# Side-chain replacements in a minibinder against YobL

The target was YobL, from Bacillales.

Target sequence: MPYNVVNGENLKKELLTNAKKLDESRKPFTGQKVNVPWLNKEKYEAYEIDGKVKTKGKIRDVSRRVYTMKDIDLNQKNRKGFTNLQLMKNGNAPFAKDGTQINLHHLIQEEPGTMLEIPESWHNKYSDVLHGLKGNGQSFRNDPVLDKQYKSFRRRYWRWRAQQFENQE

Starting minibinder: MDFTDSLVEKYAEALMEEERRSGRRRSSSSRRSRLKALLRRYIEMIISELFSPEEQTEESIEEFARELERDLRRFLRRRRRQ

The predicted pose of the binder on its target:
Amino acid sequence: MPYNVVNGENLKKELLTNAKKLDESRKPFTGQKVNVPWLNKEKYEAYEIDGKVKTKGKIRDVSRRVYTMKDIDLNQKNRKGFTNLQLMKNGNAPFAKDGTQINLHHLIQEEPGTMLEIPESWHNKYSDVLHGLKGNGQSFRNDPVLDKQYKSFRRRYWRWRAQQFENQE
Amino acid sequence: MDFTDSLVEKYAEALMEEERRSGRRRSSSSRRSRLKALLRRYIEMIISELFSPEEQTEESIEEFARELERDLRRFLRRRRRQ
């Protein structure tokens, strides 16, 4: 600042603004259900997720649409006895009823971008198509900043998912 | 499905343009055709998974294509800065 104006009110405002910025990067994600007329509502819901993460010292907007699976058994346990709800509370993906883990799939290989919850069995079924598309070297995963950004989003996303189930009581 | 074809063309063009800018290889009509076929299969897989069977209409697919086009535009903008 060229003016070097220092008084208690100006300093207090600056400190409150900085604290607010840090708080926003730590806030739980929020999400709003979106009506999507063509969506198979027996299998999916659509949510607009609003959130921010801090990566490499910068706050980044990770907001996106996610098509969420409806048919997740919260009480299903993995081999170690953890329920799907417990897994999500710890930022981990739950298991589908078919026993495979649920992935977040970018519809376009772009971060941030629209995502779909889908079991690993779906990925395996279509692995030739999905692998063929990755072979073009266009994945955001090759960018370490975007890769870390997505991994932070993923952990925070599953925690948000868990919160939705707990709040519906 | 004209709007599915339009999305496939735009996505294929984006991927081929990125390859040209990187200098990795020259595009060819054969490679372009194989990429478009692969992308069509991919889009059909997504539509089959996400859409109600009775909602696979031209209007609905256009709406979905517009959603994906927003992501494609961001992808292209990001690559120009490299």
């Amino acid at each position: 600042m060229p003016y070097n104006v220092v008084n208690g009110e100006n300093l207090k405002k600056e400190l409150l603004t900085n604290a607010k910025k840090l708080d926003e990067s730590r806030k739980p994600f929020t999400g709003q259900k979106v009506n999507v007329p063509w969506l198979n509502k027996e299998k999916y819901e659509a949510y607009e997720i609003d959130g921010k993460v801090k990566t490499k010292g910068k706050i980044r907007d990770v907001s996106r649409r996610v098509y969420t699976m409806k048919d997740i058994d919260l009480n299903q346990k993995n081999r170690k006895g953890f329920t799907n709800l417990q897994l999500m509370k710890n930022g981990n993906a739950p298991f589908a009823k078919d026993g495979t883990q649920i992935n977040l799939h970018h519809l376009i290989q772009e971060e941030p971008g629209t995502m779909l919850e889908i079991p690993e069995s779906w990925h395996n079924k279509y692995s030739d198509v999905l692998h063929g598309l990755k072979g073009n070297g266009q994945s955001f995963r090759n960018d370490p900043v975007l890769d870390k950004q997505y991994k932070s989003f993923r952990r925070r996303y599953w925690r948000w998912r868990a919160q939705q189930f707990e709040n519906q009581e | 499905m004209d709007f599915t074809d339009s999305l496939v063309e735009k996505y294929a063009e984006a991927l081929m343009e990125e390859e040209r800018r990187s200098g990795r290889r020259r595009s060819s009509s054969s490679r372009r055709s194989r990429l478009k076929a692969l992308l069509r299969r991919y889009i059909e897989m997504i539509i089959s998974e996400l859409f109600s069977p009775e909602e696979q209409t031209e209007e609905s697919i256009e709406e979905f294509a517009r959603e994906l086009e927003r992501d494609l535009r961001r992808f292209l903008r990001r690559r120009r800065r490299q």

All structures and binding outcomes described here were computed predictions rather than measurements.

## E18Q, R31Y, L39K and E49A

In the starting binder, E18 lay against target Q138, R31 hydrogen-bonded to target N136, and L39 touched target L133. Binder E49 formed a salt bridge with target K43 and a hydrogen bond with target Y44. With all four replaced, computed binding went down. Q18 found target E110 and K39 still met target L133, but Y31 and A49 made only glancing contacts. Losing the polar bonds of R31 and E49 was a plausible cause.

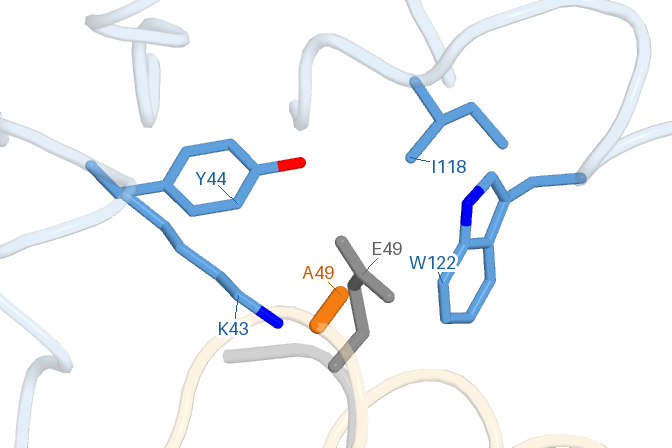
E49A beside target K43, Y44, I118 and W122, with the old side chain gray, the new one orange and target residues blue. These views use one predicted model apiece and draw its polar contacts as dashes; a bond that most other predictions lack is treated as absent in the text.

## E49D and L50H

This candidate shortened binder E49 and put histidine in place of L50, which nestled among target W38, L39, Y44, Y67 and L116. The modelled interface deteriorated sharply. D49 turned from target K43 to W122 and Y126, while H50 retained only Y44 and L116 from that target cluster. A polar ring probably suited the hydrophobic site poorly, although the lost salt bridge may also have mattered.

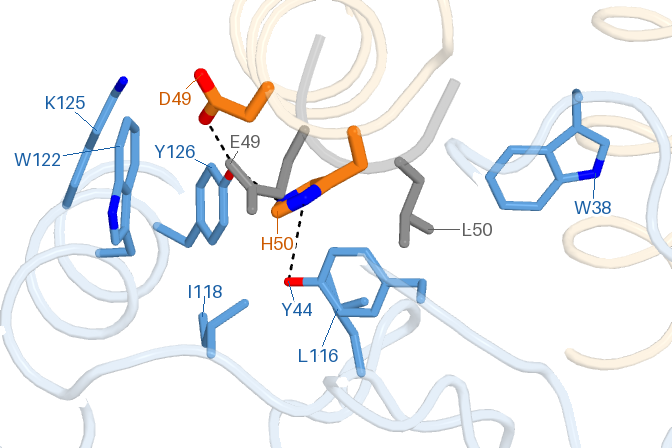
L50H and E49D among target W38, Y44, L116, W122 and Y126.

## R41P and L72F

Binder R41 paired with target D128 and rested on V129, whereas binder L72 only grazed target I108. Their replacement was predicted to be damaging. F72 settled against target I108, but P41 could not keep the salt bridge. Proline also lacks a backbone amide hydrogen and may have strained the second helix.

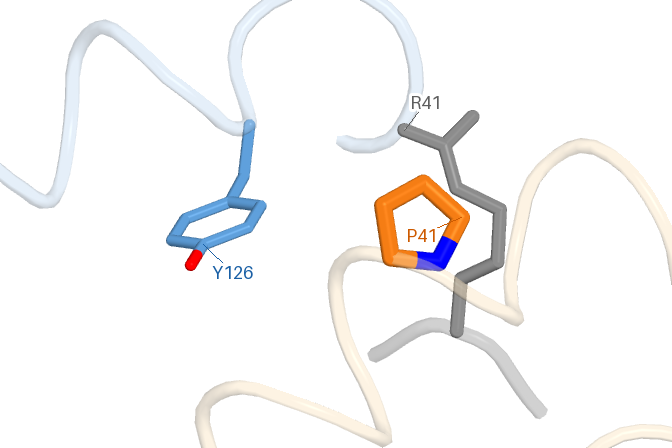
R41P near target Y126, with the old binder laid onto the new pose.

## E67Q, L72Y, R78S and Q82N

On the binder's third helix, E67 and R78 formed salt bridges with target R65 and E110, respectively; binder L72 and Q82 scarcely reached the target. The four replacements were predicted to be tolerated, and the starting design was retained. Both bridges disappeared, but S78 met target P112 and N82 hydrogen-bonded to target R60, perhaps in compensation.

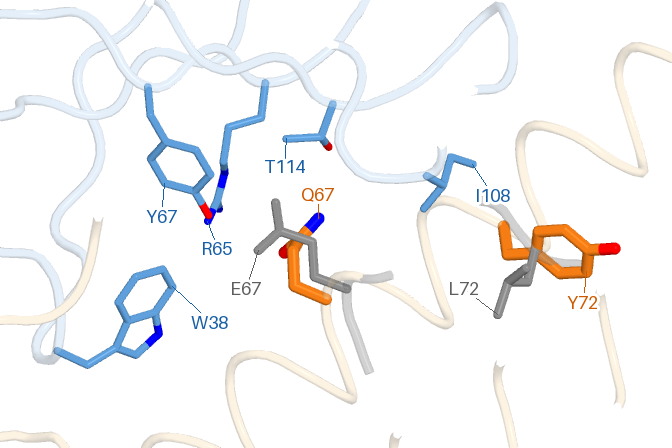
E67Q and L72Y with target R65, Y67, I108 and T114.

## R31P, M45F, L50E and R74M

Binder R31 bonded to target N136, M45 lay against target W122, Y126 and V129, L50 filled the hydrophobic cluster, and R74 contacted target E110 and P112. Replacing them was expected to reduce affinity greatly. The complex could not be modelled reliably, so the new contacts were unknown. A charge buried at position 50 and a helical proline at 31 were both reasonable suspects.

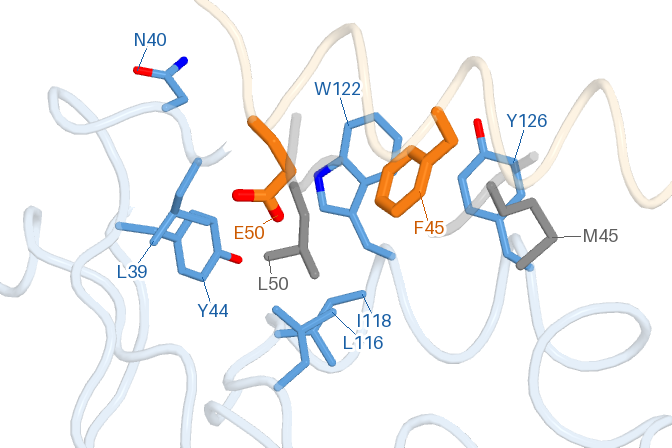
L50E and M45F with target L39, Y44, L116, W122 and Y126.

## S52K and E67V

S52, in a binder loop, shared a backbone hydrogen bond with target W38, and binder E67 engaged target R65, Y67 and T114. Computed binding hardly moved, and neither replacement was kept. V67 touched only target T114, while K52 preserved the backbone bond and spread along target residues P37 to N40. Gains in the loop may have balanced losses on the helix.

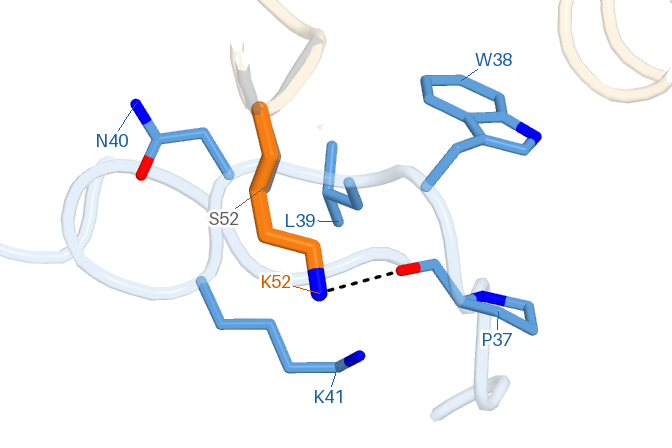
S52K alongside target P37, W38, L39 and N40.

## L39A and M45Y

This candidate trimmed binder L39, which touched target L133, and enlarged binder M45 beside target W122, Y126 and V129. The pair was predicted to be tolerated but was not carried forward. A39 lost steady contact, while Y45 kept the methionine's partners. Position 39 therefore seemed peripheral, and position 45 able to house an aromatic ring.

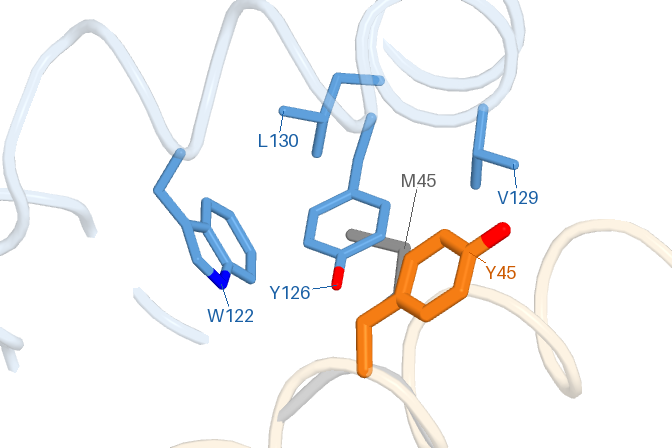
M45Y with target W122, Y126, V129 and L130.

## I46L and F75W

Binder I46 sat against target L107 and W122, and binder F75 against target E110. With leucine and tryptophan in their places, the modelled interface improved, and this became the best design so far. L46 kept the same partners, W75 extended to target Q138, and binder Y42 and M45 gained packing against target L107 and L130, respectively. The larger indole's reach or leucine's better fit in a helix could have been responsible; neither replacement was tested alone.

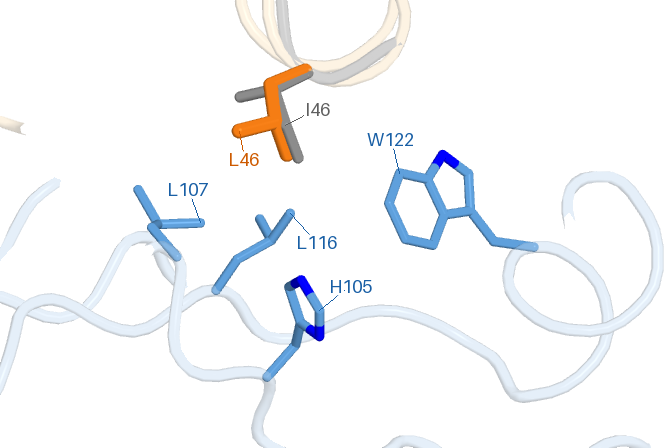
I46L amid target H105, L107, L116 and W122.

## M45R and L50F

In the updated binder, M45 touched target W122, Y126, V129 and L130, and L50 touched target L39, Y44, Y67 and L116. On their replacement, computed binding fell steeply. F50 kept its neighbours and added target W38, but R45 lost target V129 and L130, and binder R41 lost its bridge to target D128. A charge on a nonpolar patch, extra bulk in the cluster, or both may have displaced the second helix.

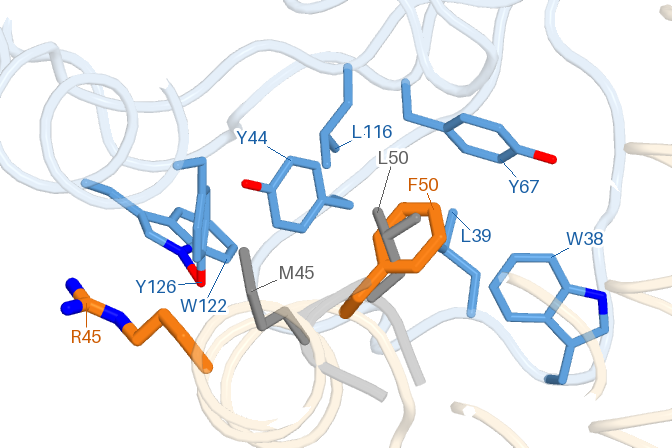
L50F and M45R with target W38, Y44, Y67, L116, W122 and Y126.

## E18D, S22R, S52A and E55A

Binder E18 lay against target Q138, S22 had no stable partner, and the loop residues S52 and E55 adjoined target W38. These replacements were expected to enhance affinity, and all four joined the best design so far. The alanines preserved the loop contacts, D18 only brushed target Q138, and R22 remained free. Elsewhere, binder E67 gained a hydrogen bond to target T114 as D71 lost one, and R74 drew against target E110 and P112. Contacts at the replaced positions did not explain the gain.

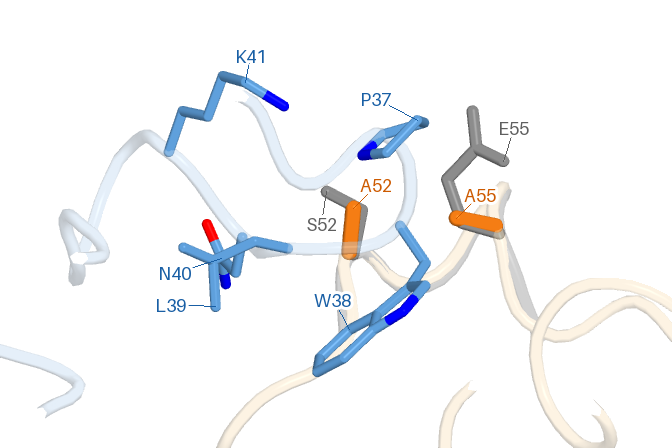
S52A and E55A next to target P37, W38, L39 and N40.

## D18E, A52S, A55E and W75F

This candidate restored four starting residues. Binder D18 had grazed target Q138, A52 and A55 had adjoined target W38, and W75 had touched target E110 and hydrogen-bonded to the backbone of target Q138. The reversal was predicted to be damaging. The loop stayed on target W38, but F75 no longer reached Q138, consistent with a role for the indole. Binder L46 and R22, both still present, were apparently insufficient to sustain the full gain.

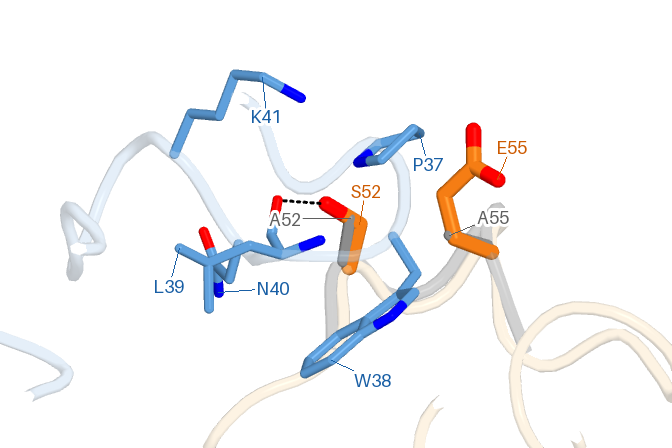
A52S and A55E beside target P37, W38, L39 and N40.

## M45A and S60G

Smaller residues replaced binder M45, which covered target W122, Y126 and V129, and binder S60, which touched target W38. Computed binding was essentially unchanged, so the best design so far stood. A45 reached only target Y126 and G60 made little contact, but binder L50 and E63 closed against target W38, possibly offsetting the losses. Bulk at position 45 appeared dispensable.

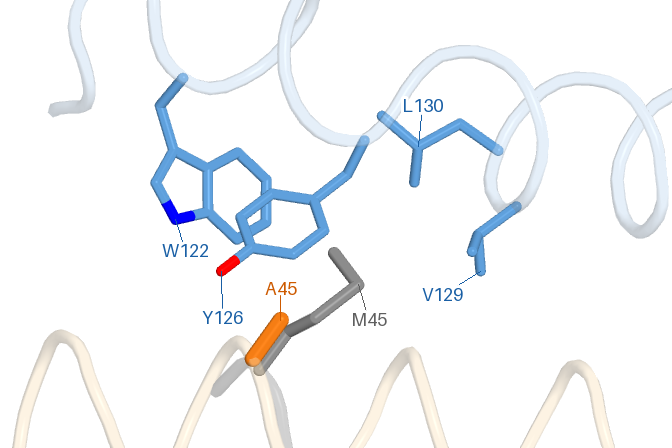
M45A facing target W122, Y126, V129 and L130.

## E63F and R78V

Binder E63 merely skirted target W38, while binder R78 bridged to target E110 and leaned on L146. The modelled interface deteriorated markedly when both were replaced. F63 gained no real packing, V78 lost contact, and binder F64 parted from target L107. Two hydrophobic groups without partners may have unsettled the third helix. The missing bridge alone seemed an incomplete explanation, since the earlier candidate containing R78S had been tolerated.

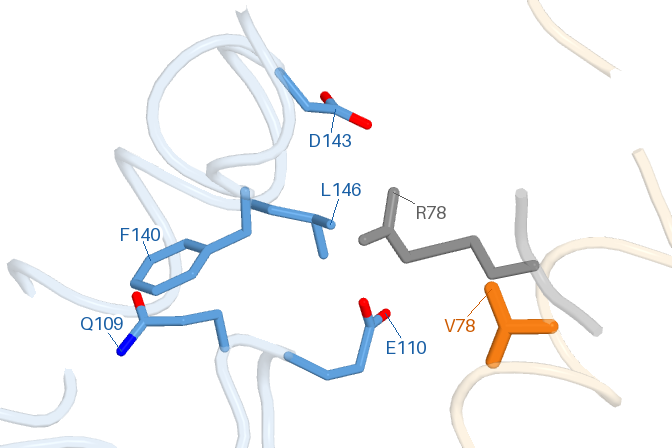
R78V near target E110, F140, D143 and L146.

## D18F, E19Q, E49A and E63K

Binder D18, E19 and E63 made only marginal contacts, whereas E49 bonded to target K43 and Y44. This set was predicted to be strongly damaging. F18 rested on target Q138, but A49 lost the polar bonds, binder L46 left target W122, and binder W75 left target Q138. As in the first candidate, removal of the carboxylate at 49 was a likely contributor, though again not an isolated one.

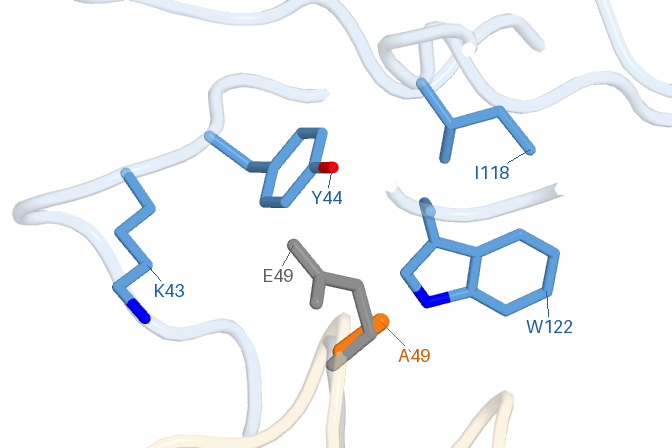
E49A with target K43, Y44, I118 and W122.

## E49D and E63Q

Here binder E49, which lay against target I118 as well as bonding to K43 and Y44, was shortened, and binder E63, at the edge of target W38, was neutralized. Computed binding went down. D49 kept the salt bridge and hydrogen bond but exchanged target I118 for W122, and binder E67 and R74 lost hydrogen bonds to target T114 and P112. Glutamate's length therefore seemed to matter along with its charge.

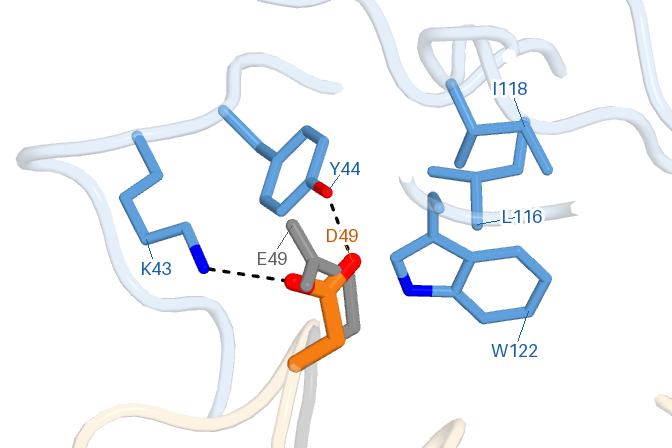
E49D among target K43, Y44, I118 and W122.

## R20A and R26K

Neither R20, in the binder's first helix, nor R26, in the following loop, had a lasting contact with the target. Their replacement was predicted to be neutral and was not adopted. A20 and K26 were equally unengaged, which probably accounted for the lack of effect.

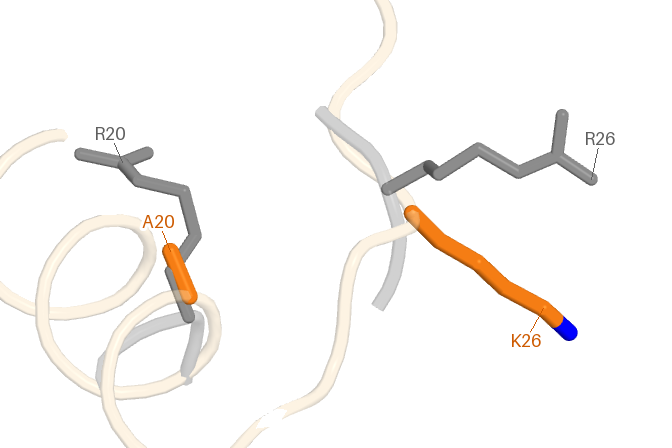
R20A and R26K, with no target residue close enough to be drawn.

## S48E, Q56R, E63A and W75Y

Of these four binder positions, only W75 was firmly engaged, against target E110 and Q138. The candidate was expected to reduce affinity. Y75 retained target E110 but lost both the packing and the backbone hydrogen bond at Q138, while the other new residues made little or no contact. Tyrosine, like phenylalanine, appeared unable to reproduce the geometry of the indole.

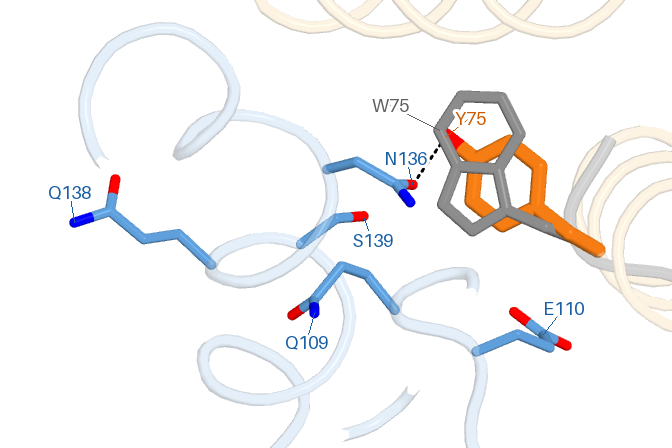
W75Y beside target Q109, E110, N136 and Q138.

## A55V, E67Y, D71E and R79Y

Binder A55 touched target W38, E67 bonded to target R65, Y67 and T114, D71 met target I108 and the T114 backbone, and R79 grazed target G137 and Q138. With all four replaced, computed binding dropped sharply. V55 kept its contact, but the new tyrosine at 67 lost the salt bridge, E71 and binder L68 left target I108, and binder F64 left target L107. Because candidates with glutamine or valine at 67 had been tolerated, added bulk lifting the third helix seemed a likelier cause than lost charge.

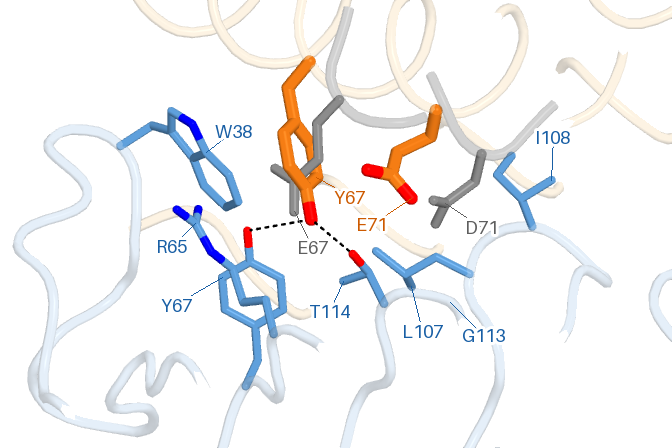
E67Y and D71E with target R65, Y67, L107, I108 and T114.

## The resulting design and the preferences of YobL

The best design overall carried E18D, S22R, I46L, S52A, E55A and F75W. Its interface was modelled with confidence, and its computed binding was far better than that of the starting design.

Final sequence: MDFTDSLVEKYAEALMEDERRRGRRRSSSSRRSRLKALLRRYIEMLISELFAPEAQTEESIEEFARELERDLRRWLRRRRRQ

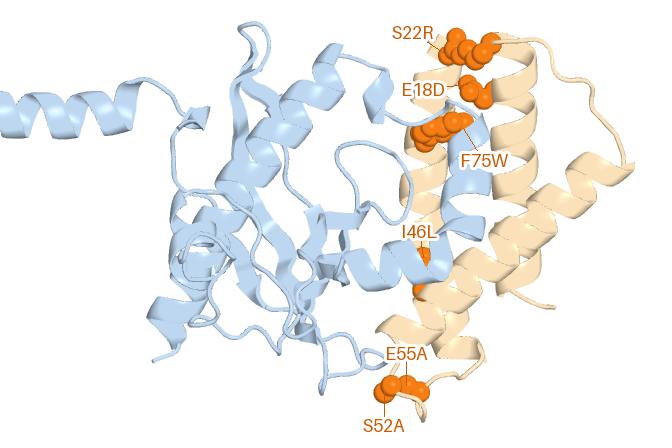
The whole final complex, with the target pale blue, the binder pale orange and side chains that differ from the start as orange spheres.

The predictions favored an interface carried by the binder's second and third helices. On the second, they favored leucine at 50 among target L39, Y44, Y67 and L116, leucine at 46 against target L107 and W122, and glutamate at 49 reaching target K43 and Y44. Binder R41 paired with target D128, and binder Y42, never varied, hydrogen-bonded to target H105 and the L107 backbone. In the connecting loop, alanines at 52 and 55 sufficed beside target W38.

On the third helix, the predictions favored tryptophan at 75, spanning target E110 and Q138. Binder F64 and L68, also unvaried, covered target L107 and I108, surrounded by E67 and D71 near target T114 and by R74 and R78 at target E110. Position 45 accepted alanine or tyrosine, and position 67 glutamine or valine.

The predictions disfavored candidates that shortened E49, put polar or aromatic residues at 50, introduced proline or an arginine at 45 into the second helix, enlarged 67 and 71, or made 63 and 78 hydrophobic. Since every candidate combined replacements, each preference for a single position remained an inference.